The surface this antibody covered was a patchwork: helices bearing acidic and basic side chains, and beside them a loop that ran from polar residues into a hydrophobic pair. It belonged to an IPExxxVDY family protein from Flavobacteriaceae.

Target sequence: MELIDVMVFIPSFSKDKLICFKEKFLQGYISSDEFYESPKYSLPVLFETENFPEMWNYVLDKQGRSFTFYFENTNKIFCPKAAIQVNIDGSICLVLSVVDLDCAEEYESKLKNSFPDDKCVTSYSYFMPSSREDFYKSL

Starting antibody Fv: VH: DVKLVESGGGLVKPGGSLKLSCAASGFTFDDYVMSWVRQTPEKRLEWVAIIGWMGKTKYYSDSVKGRFTISRDNAKNTLYLQMSSLKSEDTAMYYCTRDLDGDNPSGVFAYWGQGTSVTVSS VL: DIQMTQSPASLSASVGETVTITCRASGNINNNLAWYQQKQGKSPQLLVYNADNLADGVPSRFSGSGSGTQYSLKINSLQPEDFGSYYCQHSYGVPFTFGGGTKLEIK

Here is the predicted structure of the unmutated complex.
Amino acid sequence: MELIDVMVFIPSFSKDKLICFKEKFLQGYISSDEFYESPKYSLPVLFETENFPEMWNYVLDKQGRSFTFYFENTNKIFCPKAAIQVNIDGSICLVLSVVDLDCAEEYESKLKNSFPDDKCVTSYSYFMPSSREDFYKSL
Amino acid sequence: DVKLVESGGGLVKPGGSLKLSCAASGFTFDDYVMSWVRQTPEKRLEWVAIIGWMGKTKYYSDSVKGRFTISRDNAKNTLYLQMSSLKSEDTAMYYCTRDLDGDNPSGVFAYWGQGTSVTVSS
Amino acid sequence: DIQMTQSPASLSASVGETVTITCRASGNINNNLAWYQQKQGKSPQLLVYNADNLADGVPSRFSGSGSGTQYSLKINSLQPEDFGSYYCQHSYGVPFTFGGGTKLEIK
């Protein structure tokens, strides 16, 4: 695996933290998805769109609207990929996918400064916990 | 105002060593990735080295790899370039540069100092 | 490593003319292209980033364009202060490389 994932886990739903992460770290990033369904891989599908802003606003509007957003920006040479996962229970995974271990250490420091009250996991794992329970079990 | 002031340049013999400094002010130094870029007597621009916020991430051009060391002291708002085994082709004006984006670097050299001159000659 | 080929190496033009400087990358750089201006005796200054974004304070007579391996800087209605040297640079990973430069002189 060529990229290393650096994750912040936010145990309680926060619209403001989702907006903050996207504005500070994801400028110029483009969504990798062409089609959006919520919830993904579950029935019934409650909301679907081909429009990123519509799914983003749907997920931000209230807790319980789950989706995993994948982002790319080839102009960001040290961090070409990122993800935002919003879980059914309202917990959030914020992920920066970086090019090596030294970059991972540097971005972890940036994320800890931006989200000082949340768990920043120094994880070299791709796994994003699907709930608070799954996160606490992985500690 | 962003201000970058290089120092430490001079005349040195081939095989010699020199340490350049860049004093930074007008911005939060440890939020930004920094680079050294040099301009040869023929006016060609060459990227030399880049360093991350904590000084952990370091990349060098092949022409200086193994001979130069980039470092930073965030407490002193200072960027350094330790040069060793200097060659005549290292003769250049050396510029300190700051990346465009303080949250997520882009490899764009947005601010430049005035430069410090290095001459490697017998 | 991606090499940047810049042309022309020098260019003479009169005030009021429109000029175009080009850069070719040896591989796709996905719009990770910057342009710099260097006036005589001064440090380079950023003009354009991401191929077509003007840096703060840059006059609108400057514009960048291109994609893939081919990029251009266009200067409409040249002013006396526009004479100097221009460099392109890719930021598509390390090593970063510059074009050879274009010296723009008054005719």

Structures and outcomes alike came from computation, with nothing measured at the bench. Numbering is sequential along each chain rather than by an antibody scheme. Mutations and residues marked heavy or light are the antibody's, and all other residues are the target's.

The variant carrying heavy W53M and heavy D101L was predicted to bind far more weakly than the starting design. Heavy Trp53, in CDR-H2, had rested against Glu106, Tyr107 and Lys110, while heavy Asp101, in CDR-H3, had formed a salt bridge with Lys76. The variant could not be placed reliably on the target. Losing a broad ring and a charge pair together may have been too much, though their shares could not be separated.

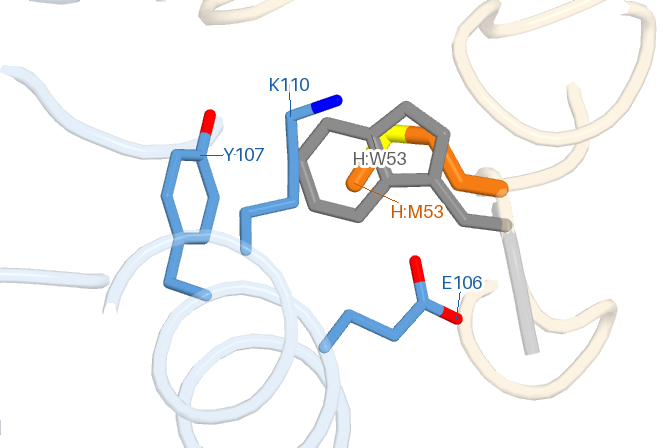
Heavy W53M near Glu106, Tyr107 and Lys110, with the old side chain in gray, the new one in orange and target residues in blue. Throughout, dashed lines are the polar contacts of just the one model drawn; the text goes by what most predictions agree on, which may be fewer bonds.

For heavy M54I with heavy D103Y, the prediction was enhanced binding. Heavy Ile54 kept the methionine's contacts with Glu106 and Ser109 and added Glu105. In CDR-H3, heavy Tyr103 lay against Phe25 as well as Lys24, which the aspartate had already reached. A branched side chain fitting the helix and an aromatic ring meeting another could both have helped. This became the running best.

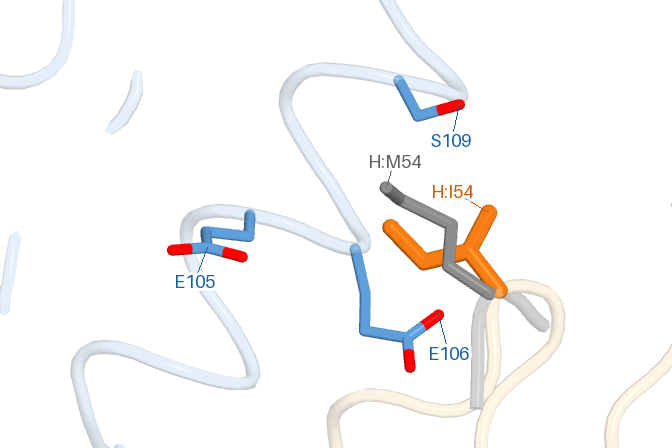
Heavy M54I beside Glu105, Glu106 and Ser109.

Heavy V33T with heavy N104D brought a predicted loss of affinity. Heavy Asn104, in CDR-H3, had hydrogen bonded to Tyr29, Tyr107 and the backbones of Phe25 and Lys76. Aspartate gained a salt bridge to Lys76, but of those hydrogen bonds it kept only the link to Tyr107, perhaps because its side chain cannot donate. In CDR-H1, threonine also gave up heavy Val33's faint contact with Phe78.

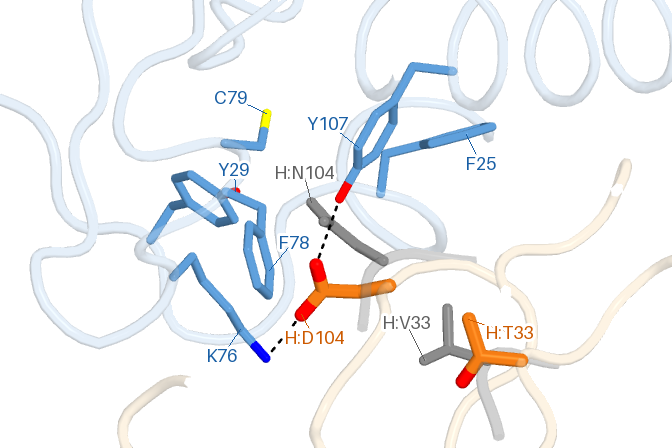
Heavy N104D and heavy V33T with Phe25, Tyr29, Lys76, Phe78 and Tyr107.

Heavy G107A with light F96M was predicted to leave binding about unchanged. The new alanine in CDR-H3 just grazed Ile77, while methionine in CDR-L3 met that residue more loosely than the phenylalanine had. Neither mutation was kept.

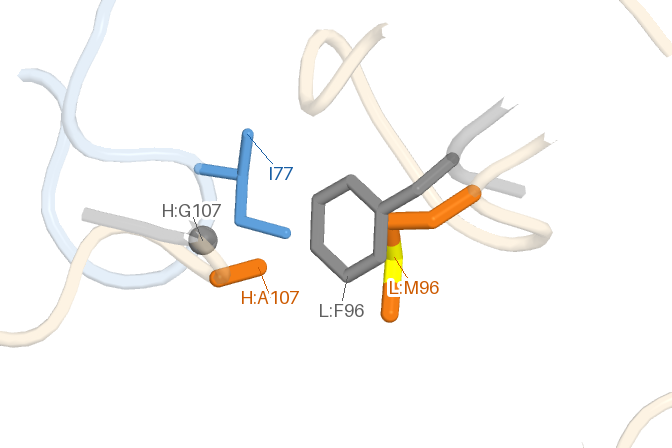
Light F96M and heavy G107A around Ile77.

After heavy K56H and light N32D, the modelled affinity was lower. Heavy Lys56, in CDR-H2, had lain along Asp102, Glu105 and Glu106, with a salt bridge to Glu105. The shorter, mostly neutral histidine reduced that to a hydrogen bond and no longer reached Asp102. In CDR-L1, light Asp32 stayed against Asn75 but lost the hydrogen bond to it. Either loss could have mattered.

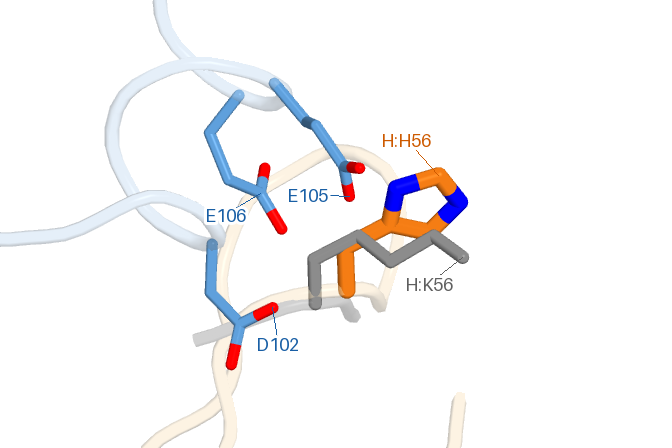
Heavy K56H facing Asp102, Glu105 and Glu106.

The takeaway for heavy I54M with heavy Y59D was that predicted binding deteriorated. The restored methionine held Glu106 but let go of Glu105 and Ser109. Further along CDR-H2, heavy Tyr59 had leaned on Phe78, whereas aspartate sat against Ile77, a hydrophobic neighbor poorly suited to a charge. With a second mutation present, this was no clean test of the isoleucine.

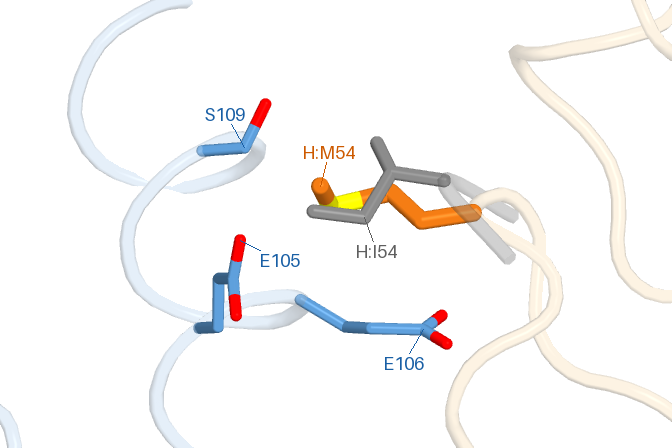
Heavy I54M beside Glu105, Glu106 and Ser109.

The modelled interaction of the variant with heavy D31E and heavy N104I lost strength against the running best. In CDR-H1, glutamate kept the backbone hydrogen bond to Lys110 but not heavy Asp31's salt bridge, despite its identical charge. Heavy Ile104 nestled among Phe25, Lys76 and Tyr107 without any of the asparagine's hydrogen bonds, suggesting that filling this site was not enough.

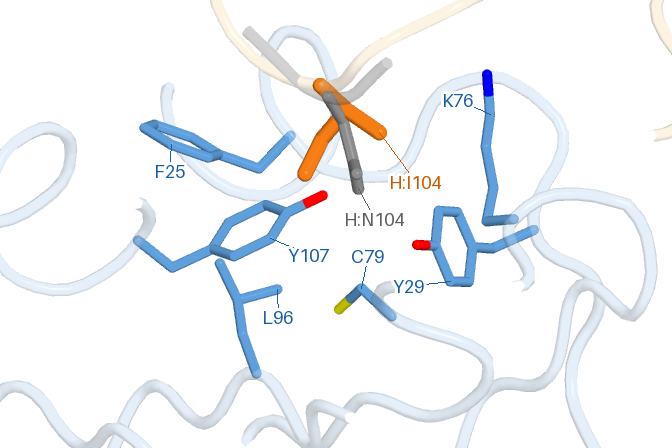
Heavy N104I among Phe25, Tyr29, Lys76 and Tyr107.

For light N30D, the predicted call was no real effect on binding. This CDR-L1 asparagine had only brushed Thr74 and Asn75, and aspartate only brushed Asn75. At the edge of the interface, the new charge apparently had little to work with.

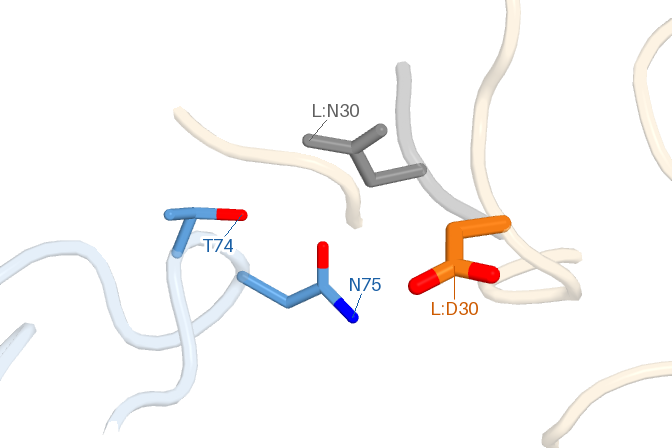
Light N30D near Thr74 and Asn75.

Heavy G107A on its own gave no appreciable change in predicted affinity. Neither glycine nor alanine held a lasting contact with the target, so the extra methyl group seemed merely tolerated.

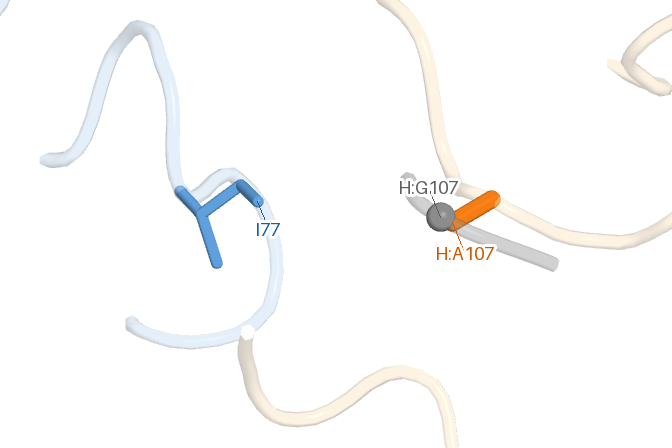
Heavy G107A near Ile77.

Heavy D31W with light N30R was predicted to bind about as well as the running best. Tryptophan gave up the salt bridge to Lys110 but kept the backbone hydrogen bond and spread over Lys110 and Asn113, which may have compensated. Light Arg30 remained as peripheral as the asparagine. The pair was not carried forward.

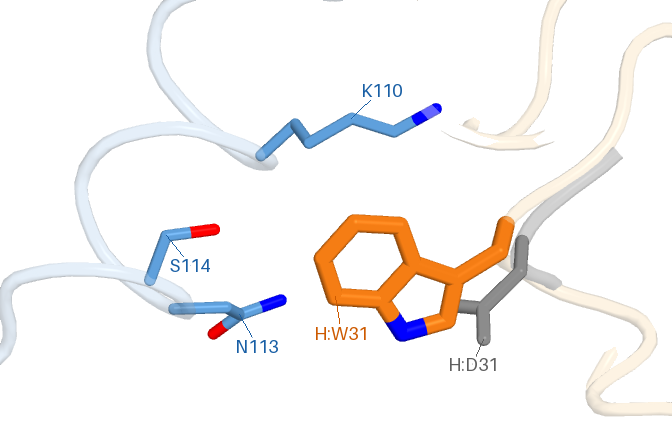
Heavy D31W with Lys110, Asn113 and Ser114.

After light N50S and light F96I, the computed affinity was about the same. In CDR-L2, serine hydrogen bonded to Asn75, where the running best's asparagine had no persistent contact, while light Ile96 drew back from Ile77. Elsewhere, heavy Ile50 regained Phe78 and heavy Thr57 regained a hydrogen bond to the Asp102 backbone. The running best stayed as it was.

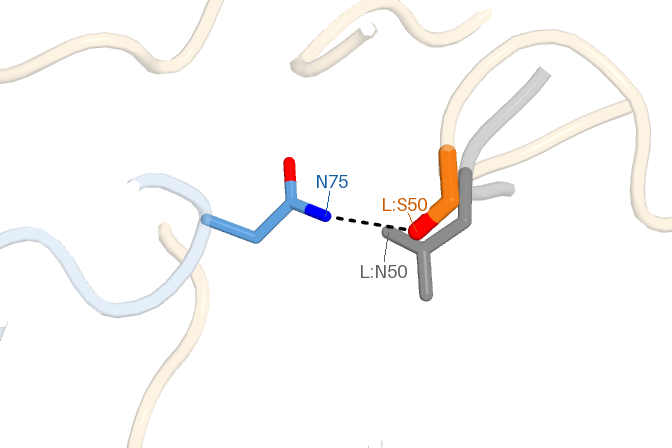
Light N50S next to Asn75.

With light F96I alone, predicted binding improved. The local contacts did not explain it, since isoleucine lost the phenylalanine's hold on Ile77. The same contacts of heavy Ile50 and heavy Thr57 returned, although heavy Ile54 slipped off Glu105. A smaller side chain may have let the heavy chain settle differently, and the comparison suggested that light N50S had offset the benefit. This became the running best.

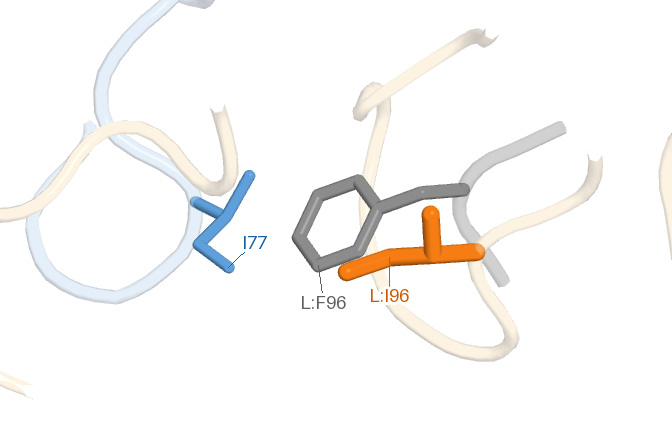
Light F96I near Ile77.

The variant with heavy D101E and light G93F formed a weaker modelled interaction than the running best. Glutamate preserved the salt bridge to Lys76, and the phenylalanine in CDR-L3 scarcely met Ile77. Heavy Pro105 and light Ile96 gained contacts with Ile77, but heavy Asp31 and heavy Gly102 lost their backbone hydrogen bonds to Lys110, and heavy Thr57 left Phe78. The added bulk may have shifted the antibody unfavorably.

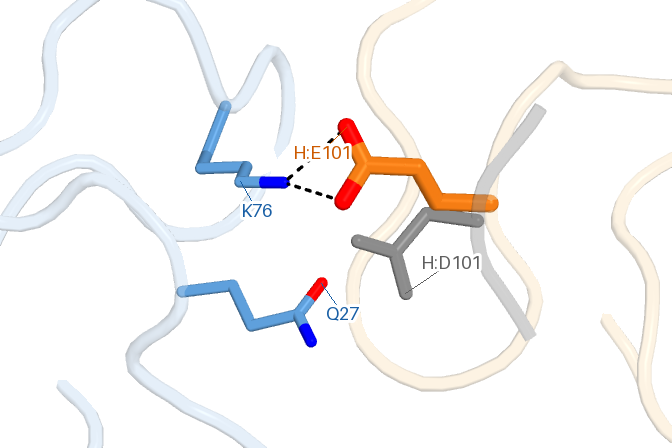
Heavy D101E with Gln27 and Lys76.

For heavy G52N with heavy T57V, both in CDR-H2, the prediction was reduced binding. Asparagine pressed on Glu106, which glycine had hardly reached, and heavy Ile50 lost Phe78. Valine resembles threonine in shape and kept its close neighbors, but the hydrogen bonds to the Asp102 and Cys103 backbones disappeared. The missing hydroxyl was a plausible cause, as was crowding by the asparagine.

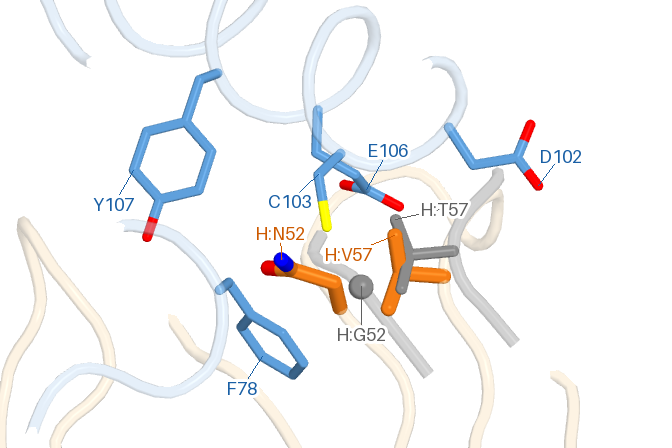
Heavy T57V and heavy G52N with Phe78, Asp102, Cys103 and Glu106.

Light S91N with light G93D, both in CDR-L3, brought a predicted gain of affinity. Both original residues had only skimmed Ile77. Light Asn91 now made a backbone hydrogen bond to Asn75, and light Asp93 sat near Lys76, a compatible charge, though no salt bridge formed. Heavy Val33 closed on Phe78, heavy Trp53 added a hydrogen bond to the Glu106 backbone, and heavy Ile54 recovered Glu105. These gains apparently outweighed lost hydrogen bonds from heavy Thr57 to Asp102 and heavy Tyr59 to Asp100. Both mutations were kept.

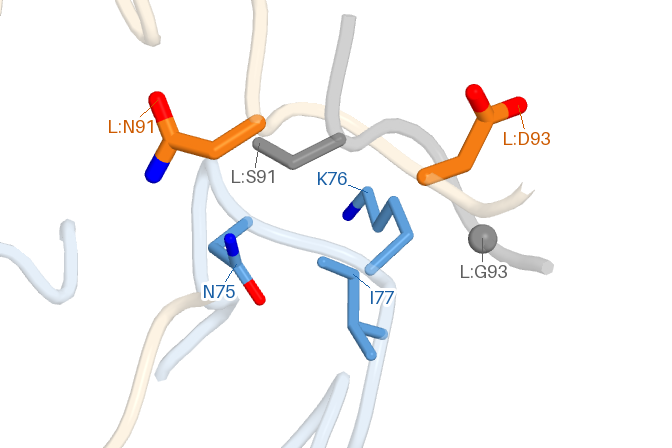
Light S91N and light G93D along Asn75, Lys76 and Ile77.

That variant was the best overall, combining heavy M54I and D103Y with light S91N, G93D and F96I. It had a confidently modelled interface and far stronger predicted binding than the start.

Final design: VH: DVKLVESGGGLVKPGGSLKLSCAASGFTFDDYVMSWVRQTPEKRLEWVAIIGWIGKTKYYSDSVKGRFTISRDNAKNTLYLQMSSLKSEDTAMYYCTRDLDGYNPSGVFAYWGQGTSVTVSS VL: DIQMTQSPASLSASVGETVTITCRASGNINNNLAWYQQKQGKSPQLLVYNADNLADGVPSRFSGSGSGTQYSLKINSLQPEDFGSYYCQHNYDVPITFGGGTKLEIK

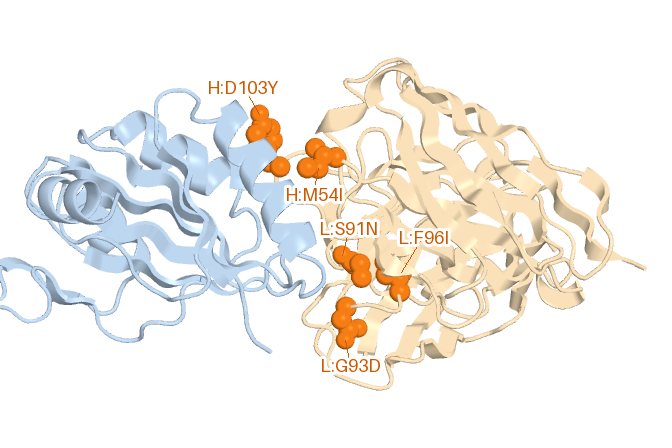
The whole final complex, with the target in pale blue, the antibody in pale orange and side chains that differ from the start as orange spheres.

The predictions favored a CDR-H2 wrapped around Glu106, with a large aromatic at heavy 53, a branched hydrophobe at heavy 54, a long positive side chain at heavy 56 for Glu105, and a hydroxyl at heavy 57 for the Cys103 backbone. Phe78 suited nonpolar or aromatic neighbors at heavy 33, 50 and 59, Lys110 accepted aspartate or tryptophan at heavy 31, and Phe25 suited tyrosine at heavy 103. Asparagine was preferred at heavy 104, although its hydrogen bonding had moved to the Gln27 backbone in the final model. The loop from Thr74 to Ile77 favored small polar partners at light 32, 91 and 93, with isoleucine at light 96.

Because most mutations came in pairs, these preferences remain inferences. The predictions argued against stripping the ring at heavy 53 along with the charge at heavy 101, against giving up hydrogen bond donors at heavy 57 and 104, and against assuming that glutamate can stand in for aspartate. Changes at light 30 and heavy 107 offered little.